# Mutations in a helical minibinder against a DUF2293 domain-containing protein

The starting design is a 63-residue minibinder that lays two helices, joined by a loop, against a DUF2293 domain-containing protein from Hyphomicrobiales.

Target sequence: MSKFTYDIAAEHIRRKHPGCPDFVVHYFATEIATRSWQRASLGKAVGITMQNYLRHYMTDYDGLLLSGLGRKEARARVQPLVHAMLAIWKREPTLHTDRLGDDAHGRAGISNDPE

Starting design: VRDELEEAEERAEAFYYGVRQMLREYGPYLSEEDISILLSFLENLERRRRRLRRLRRARRRRR

Predicted structure:
């Protein structure tokens, strides 16, 4: 039984990954909402879903496995690309160097999520 | 379920267009390094799509 709705997942993704295009947000929120999650926070569900999609569908990971690379090696080869895309998604979709330059050192409105 | 290769190709195509859209919408705002990263993803998706397409055709025509 799913613990997360589409709207909750989509809003979380937009907050944590504002550079993620709407199409991609829709894809991940739908996937999260259709799966059953056992003892995973929403943040963990998002992270697992994003990394799994990036690795299997947006890198050559499966092609490396087919060519004979071990799973550890194939993962290591593609992980820099996975991390790079996640870094792009964590940034705003518009070019706001002012976002990075104006208030890059954390606004006083640091969310009070001490997790 | 019955056609895993078709689903995989459609998914690769959908994400290929998604990354192209990122380049179109965000390109003027991305660094050269970010653009190079997105281009690498496009190359990987295109390679994956091409391989899946060949596998589908080979499996269908082998009979």
């Amino acid at each position: 039984m799913s613990k997360f709705t589409y709207d909750i997942a989509a809003e979380h993704i937009r907050r944590k990954h504002p550079g993620c295009p709407d199409f991609v947000v829709h894809y991940f929120a739908t996937e999260i909402a259709t799966r059953s999650w056992q003892r995973a926070s929403l943040g963990k569900a998002v992270g697992i879903t994003m990394q799994n999609y990036l690795r299997h569908y947006m890198t050559d990971y499966d092609g490396l496995l087919l060519s004979g690379l071990g799973r550890k090696e194939a993962r290591a080869r593609v992980q820099p690309l996975v991390h790079a895309m996640l870094a792009i998604w964590k940034r705003e979709p518009t070019l706001h160097t002012d976002r990075l330059g104006d208030d890059a050192h954390g606004r006083a409105g640091i969310s009070n999520d001490p997790e | 379920v019955r056609d895993e290769l078709e689903e995989a190709e459609e998914r690769a195509e959908a994400f290929y267009y998604g990354v192209r859209q990122m380049l179109r919408e965000y390109g003027p705002y991305l660094s050269e390094e970010d653009i190079s990263i997105l281009l690498s993803f496009l190359e990987n998706l295109e390679r994956r799509r091409r391989r899946l397409r060949r596998l589908r055709r080979a499996r269908r025509r082998r009979r």

On the binder's first helix, R11, A14 and F15 meet target Y27, with F15 also reaching target Y53 and M58. Binder M22 lies against target P21, M85 and W89, while binder Y26 and Y29 cover the target's P93–L95 loop. On the second helix, binder I37, L38, F41 and L45 face a nonpolar surface of target L54, M58, L81, A84, M85 and I88. Salt bridges join binder D34 to target R91 and binder R48 to target D62.

All structures and changes in binding described here are computed, not measured. Each trial mutates the template, the best design up to that point, and is compared with it.

## 1. F41N

F41N is predicted to destabilize the complex. In the template, this second-helix phenylalanine sits among target L54, M58, L81 and M85, whereas the variant cannot be placed reliably. A small polar amide is probably a poor substitute for a ring in such hydrophobic surroundings. The template keeps F41.

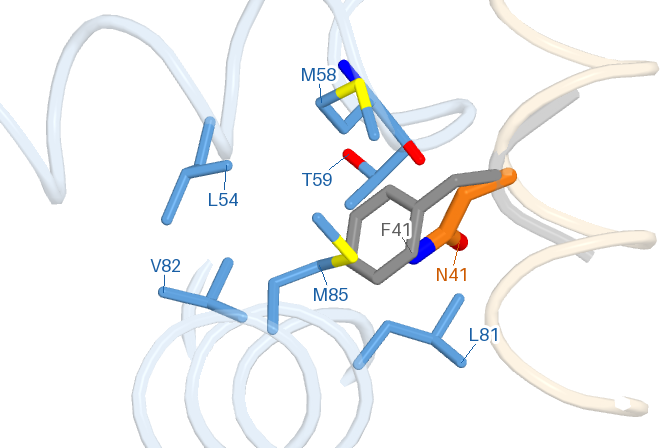
Binder F41N beside target L54, M58, L81 and M85, with the old side chain gray, the new one orange and target residues blue. Here and below, any dashes link polar atoms that lie close in one sampled model; some don't hold up in repeat predictions, and the text doesn't count them.

## 2. G18A+Y29L+D34E

Together, G18A+Y29L+D34E are predicted to stabilize the complex greatly. On the first helix, G18 only grazed target F23; A18 rests against target P21, and binder A14 gains contact with F23. Binder L29 retains the tyrosine's contacts with target T94 and L95 and adds a backbone hydrogen bond to target R91. On the second helix, E34 keeps the aspartate's contact with target I88 and salt bridge to R91.

Alanine may help by filling a small gap and favoring the helix, but the gain cannot be assigned to one mutation. All three enter the template.

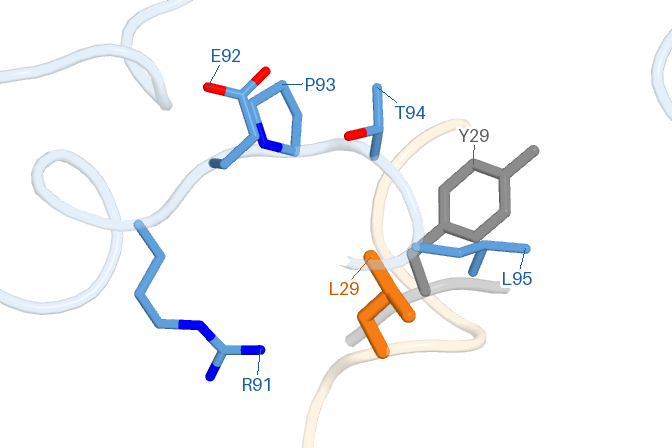
Binder Y29L beside target R91, P93, T94 and L95.

## 3. F15M

A large destabilization is predicted for F15M. The template's F15, on the first helix, is surrounded by target F23, V24, Y27, F28, Y53 and M58, and no dependable binding mode emerges with methionine. Although hydrophobic, its flexible chain lacks the broad, flat face that this aromatic pocket appears to need. F15 stays.

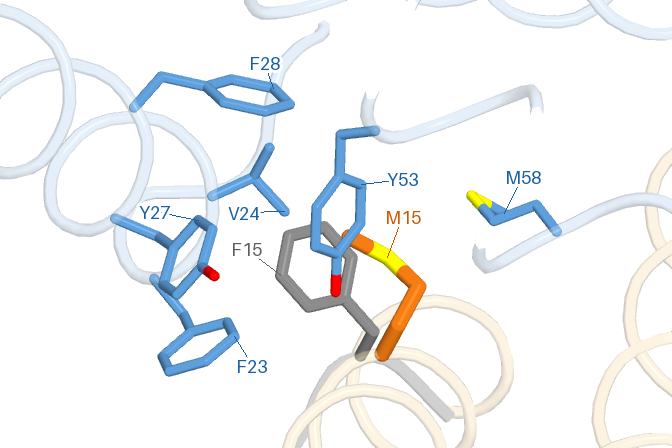
Binder F15M amid target F23, V24, Y27, F28, Y53 and M58.

## 4. V19I+M22W+F41L

V19I+M22W+F41L is predicted to destabilize the complex severely, leaving its arrangement uncertain. In the template, binder V19 lies just within reach of target M58 and M85, and binder M22 fits against target P21, M85 and W89. Tryptophan may crowd that space, while leucine may underfill the hydrophobic site of binder F41. Their separate effects are unresolved, and none is retained.

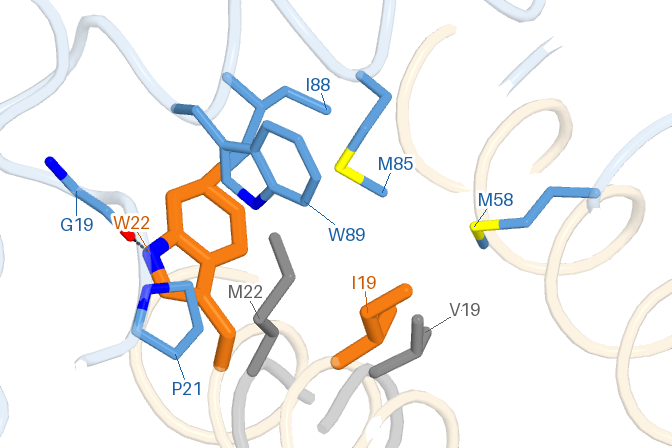
Binder M22W and V19I near target P21, M58, M85 and W89.

## 5. L38R+S40L+L45Y

The second-helix combination L38R+S40L+L45Y is predicted to be strongly destabilizing. Beforehand, binder L38 covers target M85 and I88, binder S40 brushes target L81, and binder L45 meets target M58. The variant has no reliable placement. Arginine's charge against a nonpolar patch is a plausible cause, though the larger side chains at 40 and 45 could contribute. The template is unchanged.

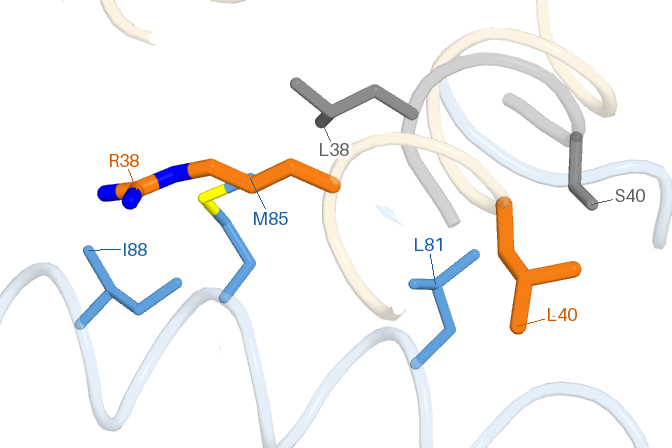
Binder L38R and S40L near target L81, M85 and I88.

## 6. A18I

A18I alone is predicted to destabilize the complex markedly. The isoleucine extends the alanine's contact with target P21 to target F23 and V24. However, binder F15 loses target F28, and binder L29 loses its backbone hydrogen bond to target R91. The branched side chain seems to wedge the first helix out of position, so added local contact comes at a cost elsewhere. A18 is retained.

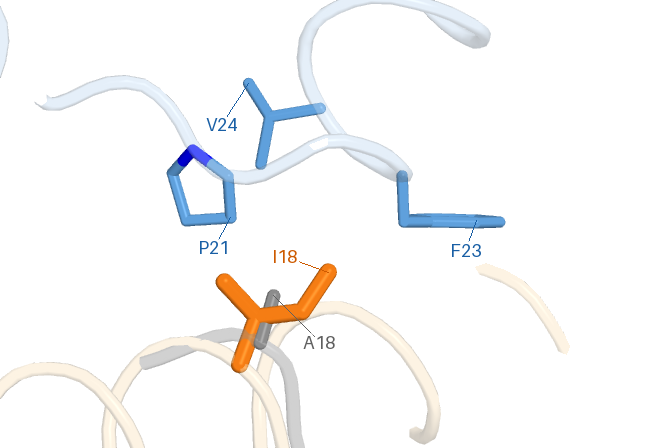
Binder A18I against target P21, F23 and V24.

## 7. E34Q+L45F+R51Q

With E34Q+L45F+R51Q, the complex is predicted to be far less stable, and its geometry is uncertain. Glutamine removes the charge behind binder E34's salt bridge to target R91. Phenylalanine adds bulk where binder L45 meets target M58, and binder R51 had only marginal contact with target D62. These contacts do not identify which second-helix mutation is responsible, and all are discarded.

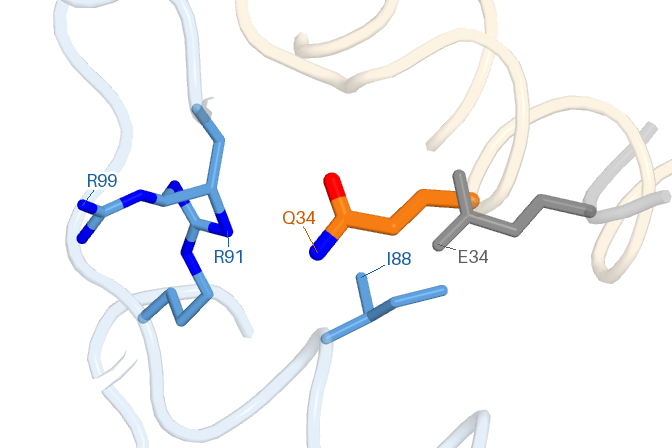
Binder E34Q near target I88, R91 and R99.

## 8. F15Y+L29M+I37L

F15Y+L29M+I37L is predicted to destabilize the complex heavily, with no trustworthy bound structure. Tyrosine brings a hydroxyl to the pocket enclosing binder F15, where it may lack room or a hydrogen-bond partner. The other mutations reshape binder L29, beside target T94 and L95, and binder I37, beside target L81 and A84. Any of the three may be responsible, and the template stands.

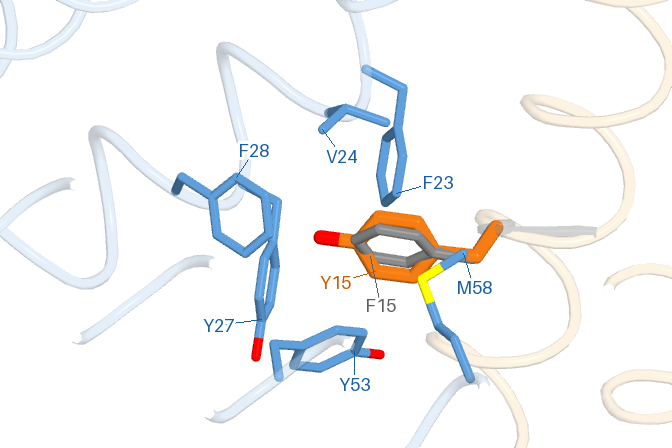
Binder F15Y, with the variant laid onto the earlier design's pose, among target F23, Y27, F28 and Y53.

## 9. R11I+E34R+R48H

R11I+E34R+R48H leaves the predicted stability essentially unchanged. Binder I11 still meets target Y27 and Y53, binder R34 still meets target I88, and binder H48 still meets target Y57. The salt bridges to target R91 and D62 both disappear. So do binder Y26's contact with target P93, binder F41's with target L54, and binder L29's hydrogen bond to R91.

Neither salt bridge therefore appears essential, although gains and losses among the mutations could cancel. The variant is not adopted.

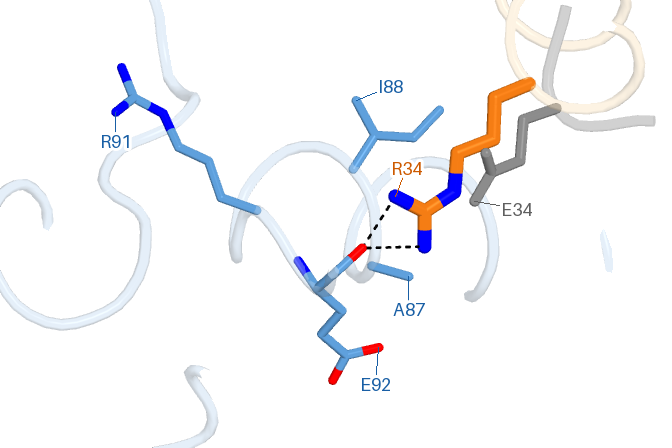
Binder E34R beside target I88 and R91.

## 10. A18I+V19A+R48I

Combining A18I+V19A+R48I is predicted to destabilize the complex sharply, and the binder's position becomes uncertain. A18I, next to target P21, was already unfavorable alone and may be sufficient explanation. V19A trims a side chain with slight contact to target M58 and M85, while R48I replaces the arginine that meets target Y57 and D62. Neither can be judged separately, and nothing carries forward.

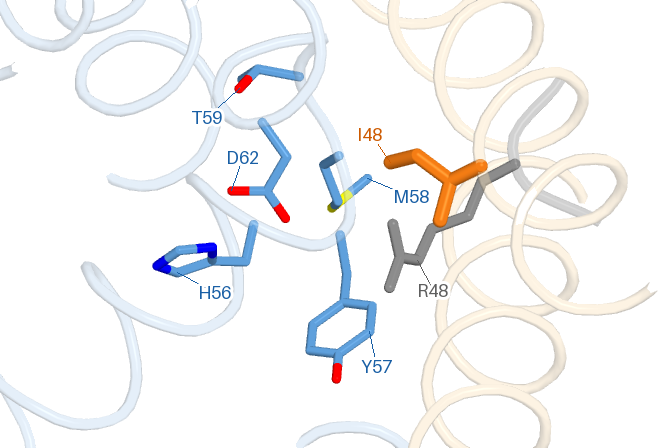
Binder R48I near target H56, Y57 and D62.

## 11. F15I+M22A+S40D

A major loss of complex stability is predicted for F15I+M22A+S40D, which yields no credible binding mode. The mutations remove binder F15's ring from its aromatic pocket, shorten binder M22 where it reaches target P21, M85 and W89, and put a charge near target L81. Lost hydrophobic packing is a likely reason, but no single change is isolated. The template is kept.

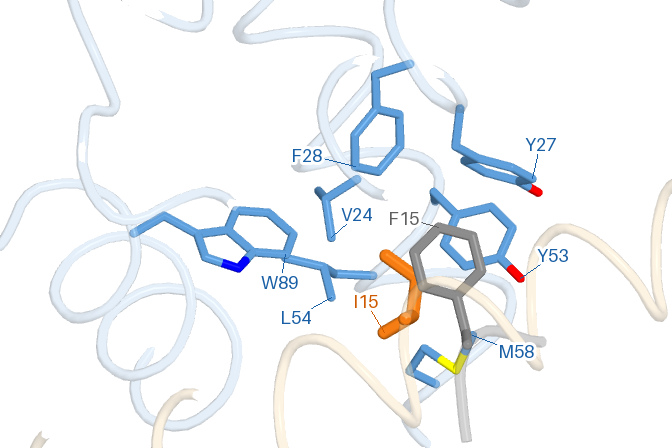
Binder F15I among target V24, Y27, F28, Y53 and M58.

## 12. R11F

R11F is predicted to destabilize the complex substantially. The first-helix arginine lies against target Y27 and Y53, whereas the phenylalanine variant cannot be positioned with confidence. Aromatic neighbors might seem to invite another ring, but a rigid one may not fit between them. Since isoleucine was tolerated in trial 9, shape is a likelier explanation than lost charge. R11 remains.

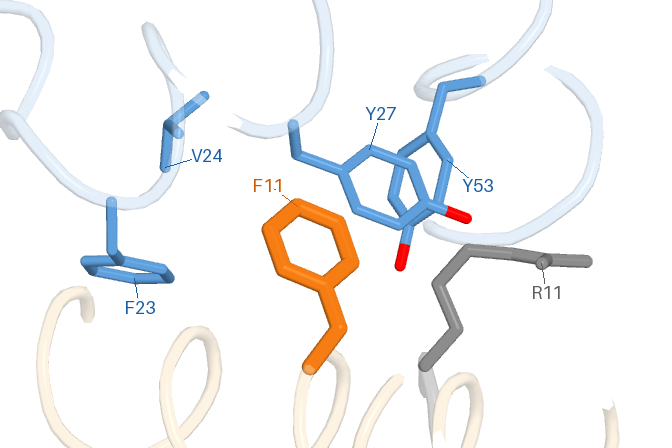
Binder R11F next to target Y27 and Y53.

## 13. F15L

For F15L, the prediction is a much less stable complex, with no well-defined arrangement. Leucine preserves hydrophobicity but is smaller than the ring that spans target F23, V24, Y27, F28, Y53 and M58. Together with F15M, this suggests that the pocket depends on phenylalanine's size and flatness. The template keeps F15.

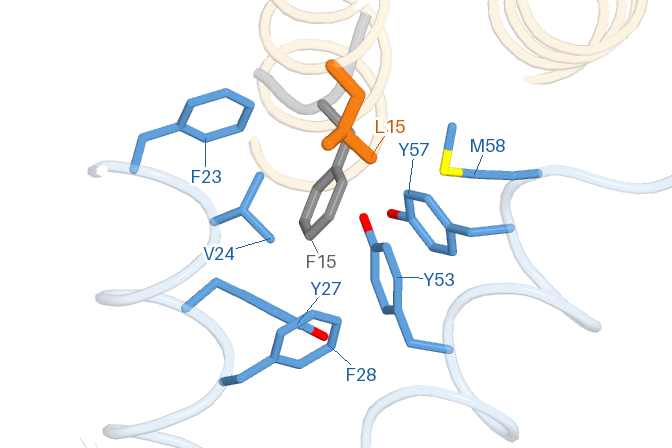
Binder F15L amid target F23, V24, Y27, F28, Y53 and M58.

## 14. E34Y

E34Y is predicted to be highly destabilizing. The glutamate contacts target I88 and pairs with target R91, while the tyrosine variant has no dependable placement. Losing the salt bridge is an incomplete explanation, because the variant carrying E34R lost it without a net penalty. A bulky ring may fit here less readily than a flexible chain. E34 stays.

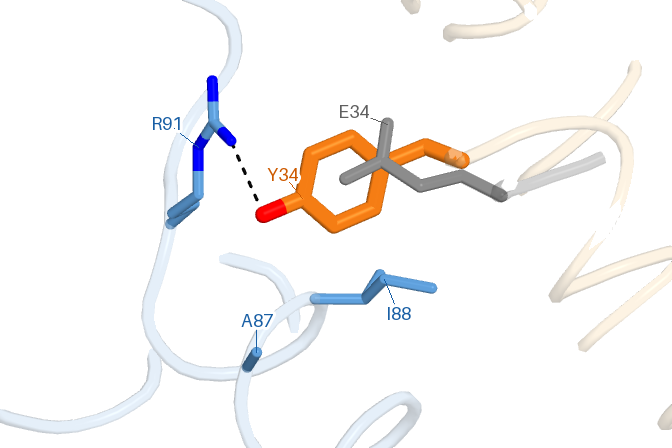
Binder E34Y near target A87, I88 and R91.

## 15. L30Y

L30Y is predicted to stabilize the complex greatly. In the loop between the binder's helices, leucine made only glancing contact with target R91; tyrosine lies against target I88 and P93. Binder L29 also gains P93, and binder I37 gains I88. Meanwhile, binder Y26 loses its contact and hydrogen bond with the backbone of target G19, and L29 loses its hydrogen bond to R91.

The ring appears to fill unused space between a target helix and loop, with the added packing outweighing the lost hydrogen bonds. L30Y joins the template.

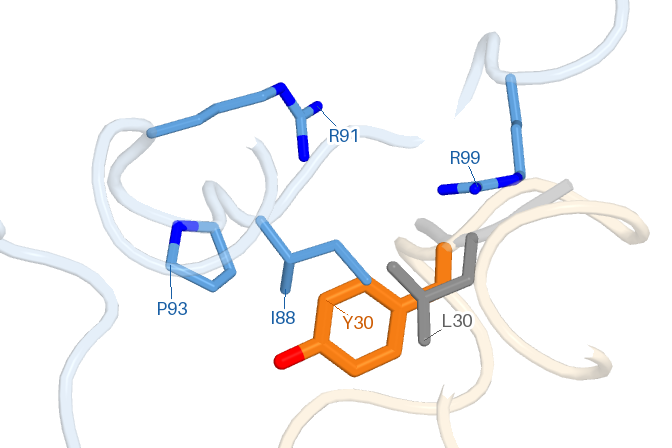
Binder L30Y beside target I88, R91 and P93.

## 16. R11T

R11T is predicted to neither stabilize nor destabilize the complex appreciably. Threonine keeps the arginine's contacts with target Y27 and Y53 despite being short and uncharged. This supports the inference that binder position 11 needs only modest contact and no positive charge. The template retains R11.

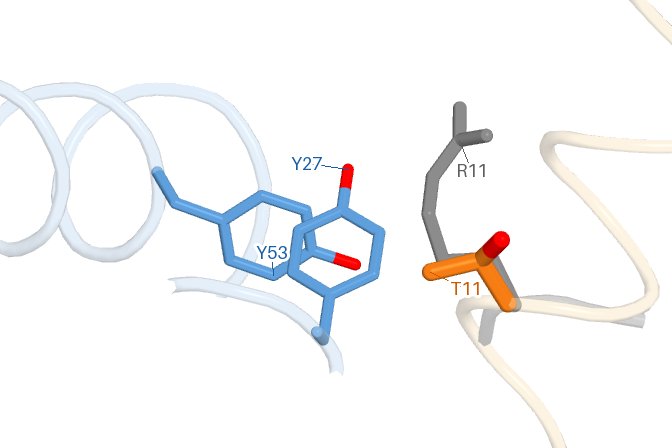
Binder R11T against target Y27 and Y53.

## 17. R11Q+A14G+A18F

R11Q+A14G+A18F is predicted to destabilize the complex severely, and no reliable structure results. In the template's first helix, R11 meets target Y27 and Y53, A14 meets target F23, and A18 fits against target P21 and F23. Phenylalanine probably overfills a site already unfavorable to isoleucine, while glycine removes a methyl contact and may loosen the helix. The contributions cannot be separated, and none is kept.

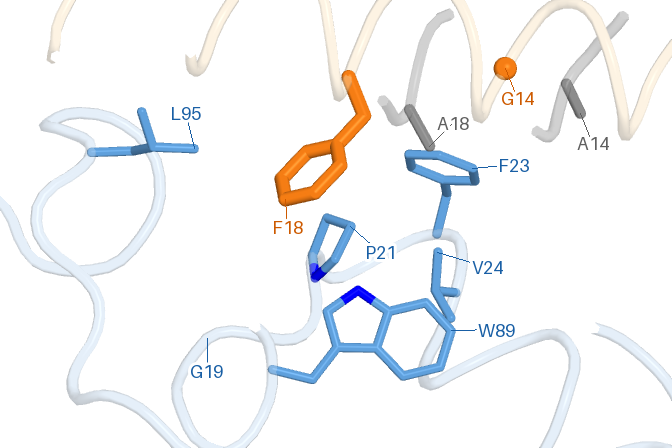
Binder A18F and A14G near target P21, F23 and V24.

## The final design and what the target favors

The best design comes from trial 15 and carries G18A+Y29L+L30Y+D34E. Its interface is modelled with confidence, and the complex is predicted to be far more stable than with the starting design.

Final design: VRDELEEAEERAEAFYYAVRQMLREYGPLYSEEEISILLSFLENLERRRRRLRRLRRARRRRR

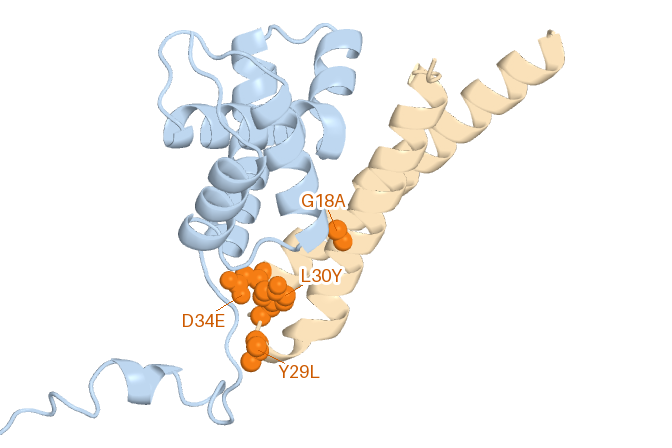
The whole final complex, with the target pale blue, the binder pale orange and side chains that differ from the start as orange spheres.

The predictions favor a largely hydrophobic interface carried by three binder rings. F15 fills the target's aromatic pocket around Y27, F28 and Y53, F41 occupies the patch of target L54, M58, L81 and M85, and Y30 spans target I88 and P93. Small alanines at binder positions 14 and 18 suit the close approach to target P21 and F23. Binder M22, L29, I37, L38 and L45 supply supporting nonpolar contact, though these positions were only varied in combinations.

Charge appears less important. Binder position 11 accepts threonine, and the final model keeps binder E34 and R48 against target I88 and Y57 without their earlier salt bridges. The predictions argue against aliphatic replacements for F15, a small polar residue at 41, bulk at 18, and aromatic rings at 11 or 34. They favor added size where the target appears to leave room, as at binder position 30.